# Designing a minibinder for an Armillaria Ndc10 domain-containing protein

How can a small protein cover exposed hydrophobic side chains while accommodating the charges around them? This site on an Armillaria Ndc10 domain-containing protein poses that problem, with leucines and phenylalanines spread across a helix and an acidic loop.

Target sequence: MLMTTEQFAWLLTVQGEYAAAKITNSVDDVFPRIVARWFARFPIEEEDNDDFFEGQPGLVDQMKRLMVEKIRGTLEAASRT

Starting 90-residue binder: SLKESLKELRALKKIGRKIIRDLSKALDKVLNDKSLSKKERKATLAKIDALFIAMMRYMDKIRAVKARIRRQIAAMGGGSPEEVEALLNA

Predicted complex (target, then binder):
């Protein structure tokens, strides 16, 4: 799943918050809040009338789990620079 | 024609269902298979990206054909909403 330019730009706006959390050892508290804000802005939702999800009920959760890994990796990479 | 549009819809749905099954399988592999090498993981992630793009493309195609079928049925004097949805979901 590729991130859009808008998605990357949004992650840059929270990168300072993430970096501060690493310094204060509060990533476990801060990162879930960043993730919640991400999905509020960039939702992954099932379509009620869309046949794509009929045979694969866990697909949205799988996509969300992978996106969380990509968000963490992006914020970690930005922290190393 | 309506007949041709329904045939197109069924064909698109067949392809879409295969894409969804393959995507779910690849996601399961990346998320749960602890035996993946670094190279295998990278290849599987690339496959997920391609399948996701294909999924979105076919979602759009199916929605467009469904919209066309709804217009065709309305132009013919319409069926009940229940009959139309049954036809689109067959």
């Amino acid at each position: 799943m590729l991130m859009t330019t808008e998605q990357f730009a949004w992650l840059l706006t929270v990168q300072g918050e993430y970096a501060a959390a690493k310094i204060t050892n509060s990533v476990d508290d801060v990162f879930p809040r960043i993730v919640a804000r991400w999905f509020a802005r960039f939702p992954i939702e099932e379509e009620d009338n869309d046949d794509f999800f009929e045979g694969q009920p866990g697909l949205v959760d799988q996509m969300k789990r992978l996106m969380v890994e990509k968000i963490r990796g992006t914020l970690e990479a930005a922290s190393r620079t | 024609s309506l007949k041709e549009s329904l045939k197109e819809l069924r064909a698109l749905k067949k392809i879409g269902r295969k894409i969804i099954r393959d995507l779910s399988k690849a996601l399961d592999k990346v998320l749960n298979d602890k035996s993946l090498s670094k190279k295998e993981r990278k290849a599987t992630l690339a496959k997920i990206d391609a399948l996701f793009i294909a999924m979105m493309r076919y979602m759009d195609k199916i929605r467009a054909v469904k919209a066309r079928i709804r217009r065709q049925i309305a132009a013919m004097g319409g069926g009940s909403p229940e009959e139309v949805e049954a036809l689109l979901n067959a």

All structures and outcomes here come from computation, not from laboratory measurement. Each variant is built on the best design so far and compared with it, and its mutations carry forward only if it does better. Mutated residues always belong to the binder.

## The hydrophobic face

Gly16→Ala and Ile20→Leu alter a glycine grazing target Phe52 and an isoleucine against target Phe52, Gln56 and Leu59. Is a colleague right to expect poorer binding?

Prediction: Yes, it is weaker. Ala16 meets target Phe52, while Leu20 lies against target Phe53, Gln56 and Gly58. The binder shifts, and Ser24 loses its hydrogen bond to target Gln56, which may contribute.

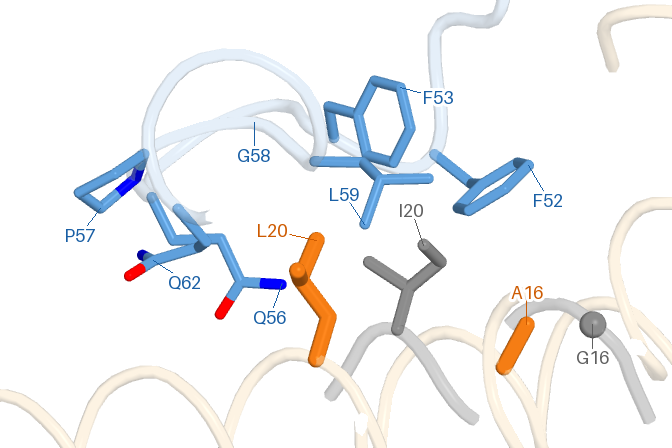
Ile20→Leu and Gly16→Ala near target Phe52, Phe53 and Gln56, with old side chains gray, new ones orange and target residues blue. Here and below, any dashes link polar atoms that lie close in one sampled model; the text goes by what most predictions agree on, which may be fewer bonds.

Leu31 touches target Gln62, Arg65 and Leu66, and binder Phe52 touches target Met1 and Met63. Is the variant with Leu31→Thr and Phe52→Trp worse?

Prediction: Yes, far worse. No reliable binding arrangement emerges. Lost hydrophobic cover at 31 or crowding at 52 could be responsible.

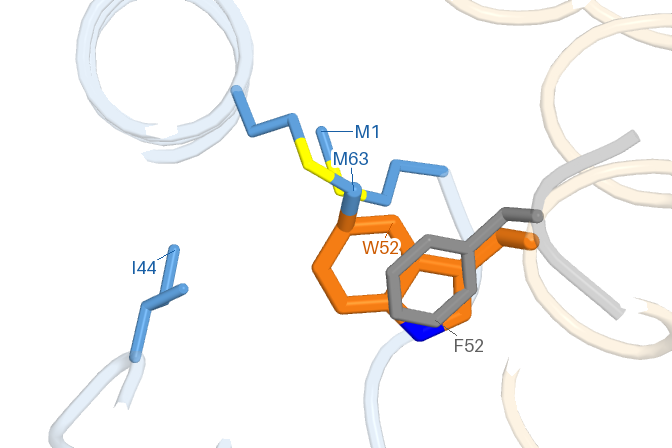
Phe52→Trp beside target Met1, Ile44 and Met63.

Leu27 and Ile48 both rest on target Leu66, and Leu27 also meets target Gln62. What follows from Leu27→Thr with Ile48→Trp?

Prediction: Reduced binding. Thr27 keeps both partners and Trp48 reaches target Met63 and Met67, but Ser24 loses a backbone hydrogen bond with target Gln62. The changed shapes probably disturb the fit.

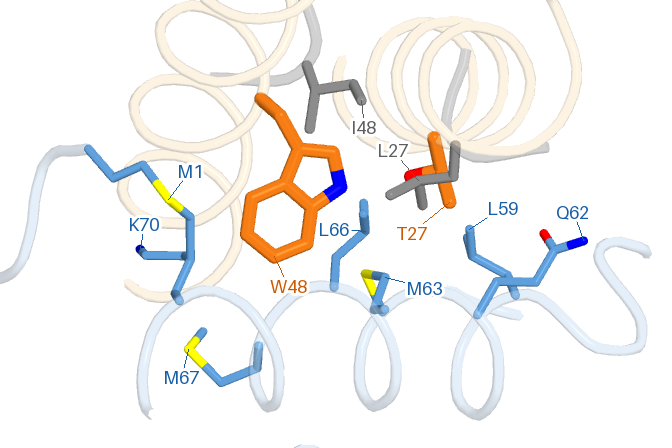
Leu27→Thr and Ile48→Trp around target Gln62, Met63 and Leu66.

Phe52→His replaces the ring against target Met1 and Met63, while Met56→Gln changes a residue with no steady contact. What is the effect?

Prediction: Improvement, and a large one. Both mutations carry forward. His52 keeps the same partners, Gln56 still has none, and binder Arg63 gains a salt bridge to target Asp48. These contacts hardly explain so large a gain, and neither mutation is tested alone.

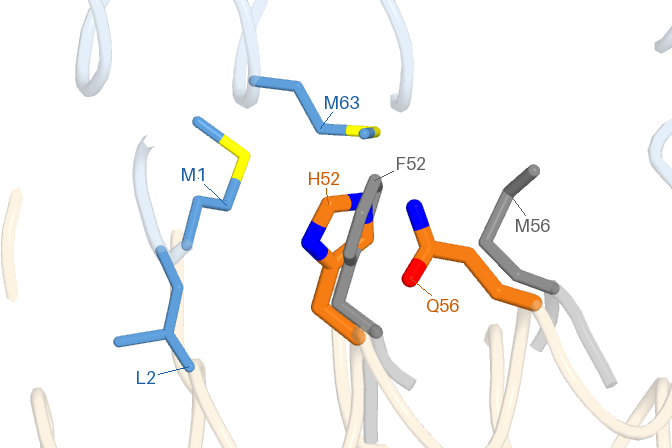
Phe52→His and Met56→Gln, shown with target Met1, Leu2 and Met63.

Leu27 sits against target Gln62 and Leu66, and Met55 against target Phe52 and Phe53. Does Leu27→Phe with Met55→Val weaken binding, as a colleague suspects?

Prediction: Yes, greatly. The binder has no dependable placement. A rigid ring may crowd position 27, or valine may be too short to reach the target's phenylalanines.

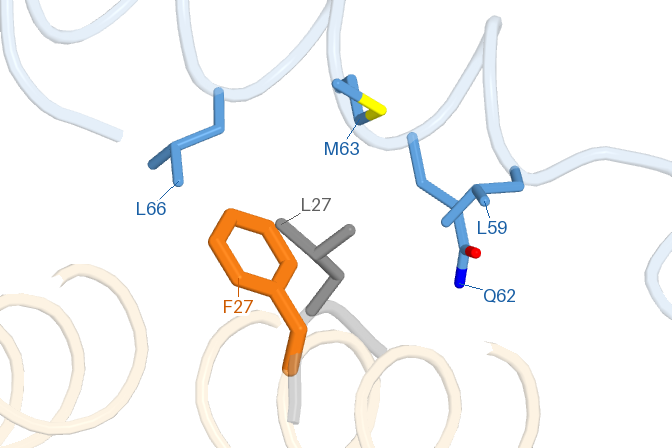
Leu27→Phe near target Gln62 and Leu66, with the variant overlaid on the earlier design's pose.

## Around the target's Phe52 loop

Lys13 forms a salt bridge with target Asp51, while Asp28 brushes target Gln62. Is the variant with Lys13→Tyr and Asp28→Arg worse?

Prediction: Yes, much worse. Tyr13 moves onto target Phe52, and Arg28 only skims target Gln56 and Gln62. Ser24 again loses its backbone hydrogen bond, so the first helix may be seated less well.

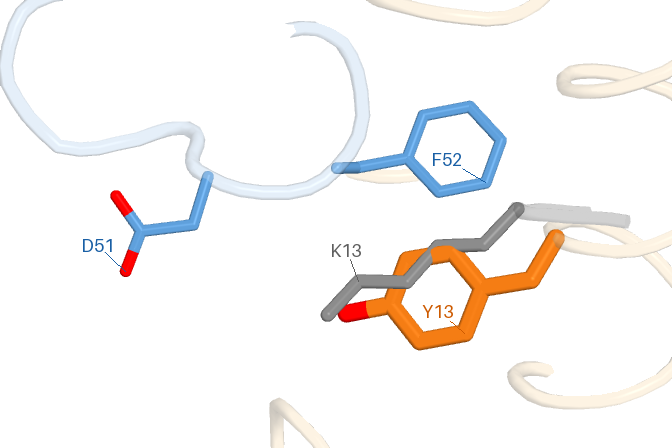
Lys13→Tyr beside target Asp51 and Phe52.

Ile20→Phe changes the residue against target Phe52, Gln56 and Leu59, and Arg21→Gln changes one grazing target Gln56. How is binding affected?

Prediction: It falls. Phe20 contacts target Phe52, Phe53 and Leu59, and Gln21 settles against target Gln56. However, Ser24 stops packing there and binder Arg63 loses its bridge to target Asp48. The larger ring may displace neighbouring contacts.

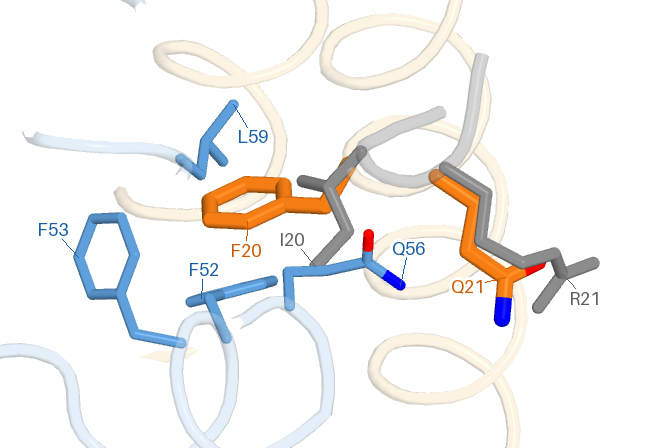
Ile20→Phe and Arg21→Gln near target Phe52, Phe53, Gln56 and Leu59.

Ile48 touches target Leu66, and Met59 lies against target Asp48, Phe52 and Phe53. What effect do Ile48→Val and Met59→Arg have?

Prediction: None to speak of. Val48 only just reaches target Leu66, while Arg59 retains target Phe52 and forms a salt bridge with target Glu45. The new charge pair may offset lost packing.

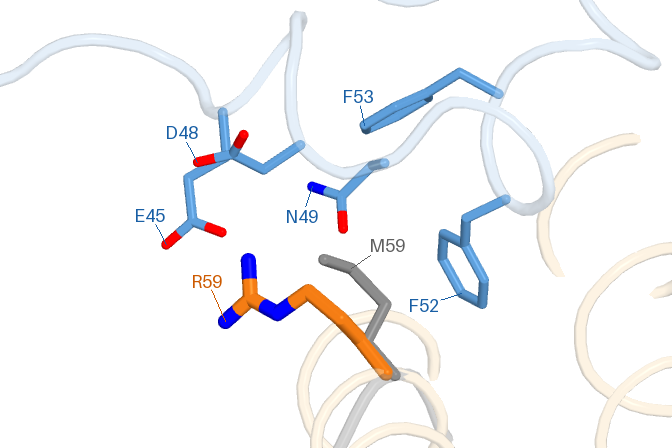
Met59→Arg among target Glu45, Asp48, Phe52 and Phe53.

Lys13→Gln alters the partner of target Asp51, and Ile62→Ala shortens a side chain on target Phe52. Is a colleague right that binding will suffer?

Prediction: No, it is comparable. Gln13 makes only faint contact with target Asp51, and Ala62 still touches target Phe52. That salt bridge seems dispensable, perhaps because water competes for both charges.

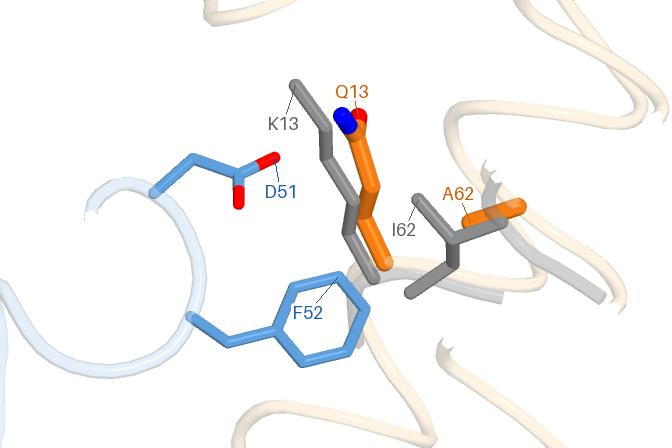
Ile62→Ala and Lys13→Gln beside target Asp51 and Phe52.

Gly16 scarcely meets target Phe52, and loop residue Ser35 has no steady partner. Is the variant with Gly16→Leu and Ser35→Thr worse?

Prediction: No, the two designs are similar. Leu16 packs against target Phe52 and Thr35 stays clear of the target. Met55 and Met59 both leave that ring, so one contact may simply replace others.

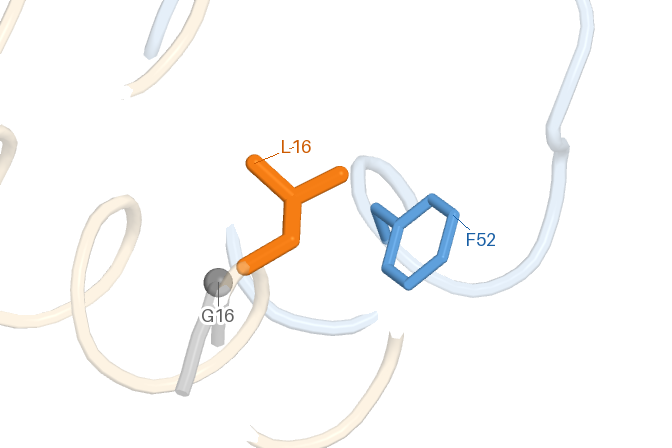
Gly16→Leu beside target Phe52.

Arg17 lightly touches target Asp51 and Phe52, while Ile20 contacts target Phe52, Gln56 and Leu59. What results from Arg17→Glu with Ile20→Val?

Prediction: Essentially unaltered binding. Val20 keeps all three partners and Glu17 grazes target Phe52. Position 17 is probably too peripheral for its charge to matter much.

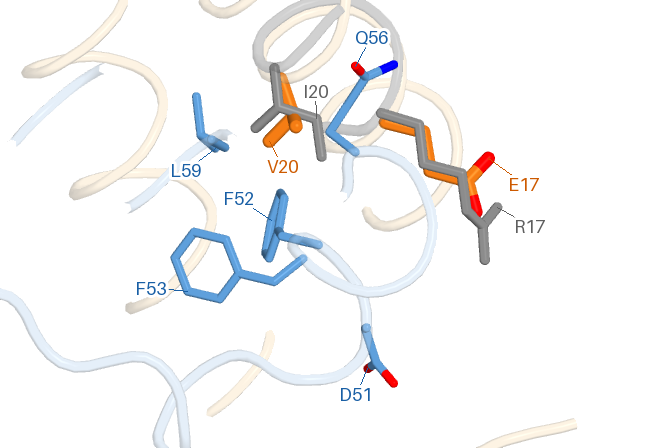
Ile20→Val and Arg17→Glu near target Asp51, Phe52, Gln56 and Leu59.

Gly16→Leu now accompanies Ile20→Leu, changing the glycine near target Phe52 and the isoleucine on target Phe52, Gln56 and Leu59. What is the verdict?

Prediction: Improvement. Both mutations carry forward. Leu16 covers target Phe52, Leu20 takes target Phe53, Gln56 and Leu59, and binder Arg63 also meets target Phe52. Neither leucine brought a gain in its earlier setting, which suggests that they complement each other across the two rings.

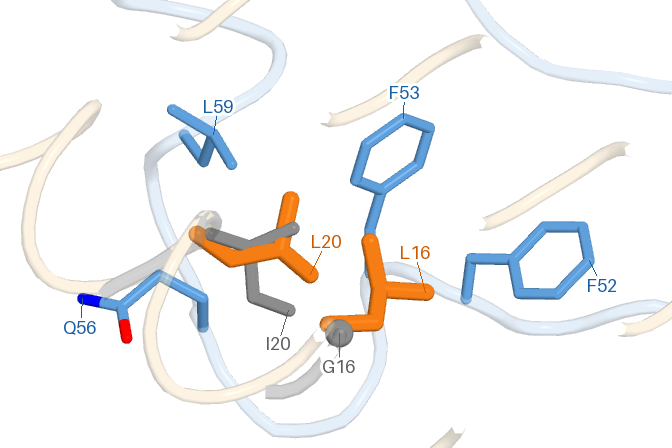
Ile20→Leu and Gly16→Leu against target Phe52, Phe53, Gln56 and Leu59.

## The target's helix and the polar rim

Arg41 forms a salt bridge with target Glu69, and Leu45 rests on target Leu66. A colleague expects Arg41→Tyr with Leu45→Trp to bind more poorly. Is that so?

Prediction: Yes, by a wide margin. Tyr41 finds no steady partner, and Trp45 lies on target Glu69 and Lys70 instead. Losing both a charge pair and hydrophobic cover probably loosens this end.

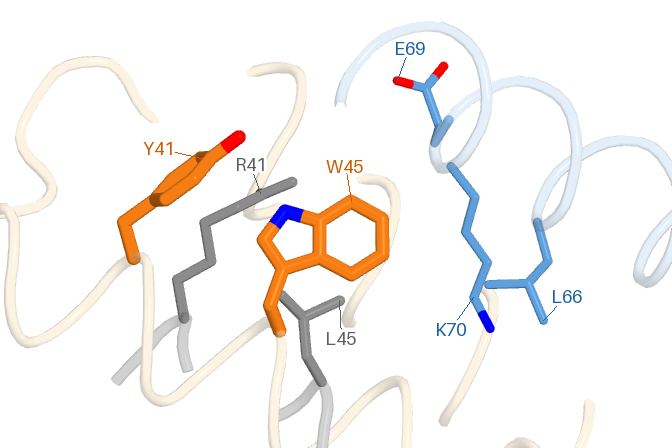
Leu45→Trp and Arg41→Tyr near target Leu66, Glu69 and Lys70.

Leu23 contacts target Leu59, while Leu31 spans target Gln62, Arg65 and Leu66. Is the variant with Leu23→Ile and Leu31→Ala worse?

Prediction: Yes, substantially. The binder sits in a different place, with Ile23 on target Leu66 and Ala31 out of steady contact. Both variants that shrink Leu31 fare badly, suggesting an anchoring role, though each carries a second mutation.

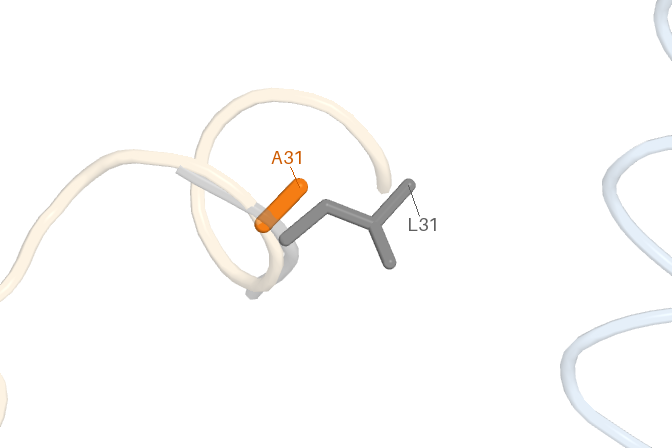
Leu31→Ala, with the old binder overlaid on the new pose and no target residue close enough to draw.

Leu16 covers target Phe52, and Leu27 touches target Gln62, Met63 and Leu66. How do Leu16→Tyr and Leu27→Tyr affect binding?

Prediction: They reduce it sharply. Tyr16 stays on target Phe52 and Tyr27 adds target Met1 and Leu59, while Met55 loses target Phe53. Extra contacts need not mean a better fit: as with phenylalanine, a ring at 27 may be too bulky.

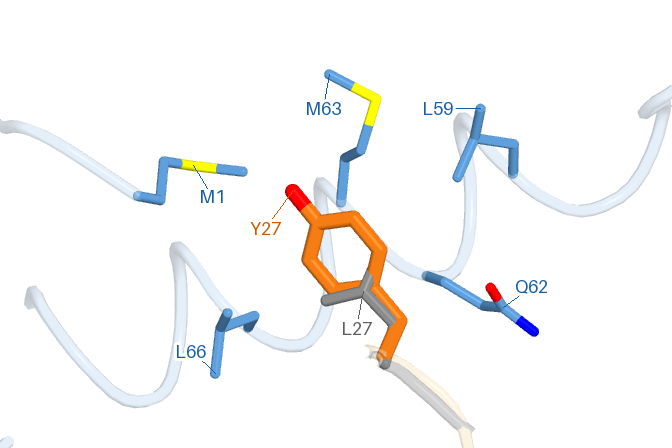
Leu27→Tyr among target Met1, Leu59, Gln62, Met63 and Leu66.

Binder Asp49 hydrogen-bonds to the backbone of target Met1 and touches target Leu2. Binder Arg63 now pairs with target Asp50 and rests on target Phe52. What follows from Asp49→Pro with Arg63→Trp?

Prediction: Decline, a steep one. No trustworthy complex emerges. Neither new side chain can reproduce the old polar interaction, and proline may also distort the second helix.

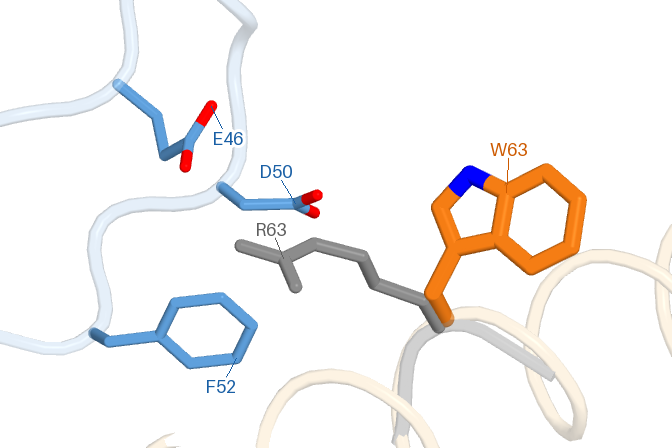
Arg63→Trp near target Glu46, Asp50 and Phe52, with the variant overlaid on the earlier design's pose.

## What this target wants

The best design overall carries Gly16→Leu, Ile20→Leu, Phe52→His and Met56→Gln. It has a confidently modelled interface and is predicted to bind far better than the starting binder.

Final sequence: SLKESLKELRALKKILRKILRDLSKALDKVLNDKSLSKKERKATLAKIDALHIAMQRYMDKIRAVKARIRRQIAAMGGGSPEEVEALLNA

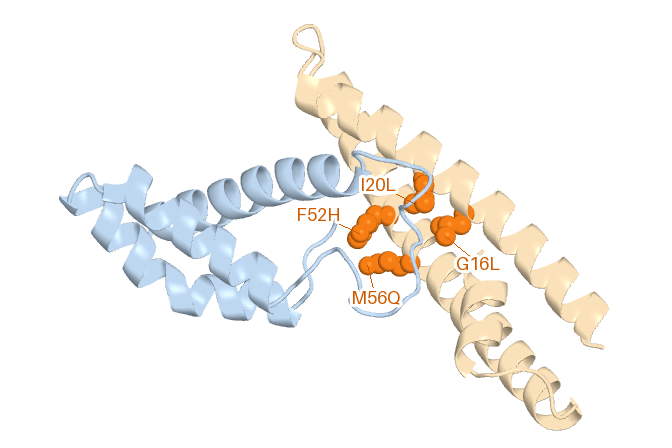
The final complex, with the target pale blue, the binder pale orange and side chains that differ from the start as orange spheres.

The predictions favor aliphatic side chains on two hydrophobic patches. Binder Leu16 and Leu20, with Met55, cover target Phe52 and Phe53. Binder Leu23, Leu27, Leu31, Leu45 and Ile48 line the target helix from Leu59 to Leu66. Beside target Met1, they favor His52, introduced together with Gln56.

They also favor keeping the polar partners: binder Ser24 with target Gln62, Arg41 with target Glu69, Asp49 with the target Met1 backbone, and Arg63 with the acidic loop. Binder positions 13, 17, 59 and 62 tolerate some substitutions.

The changes to avoid appear to be shrinking Leu31, putting proline in the second helix and adding large aromatic rings. Every variant introducing phenylalanine, tyrosine or tryptophan is predicted to bind more weakly, although paired mutations leave each one's share uncertain.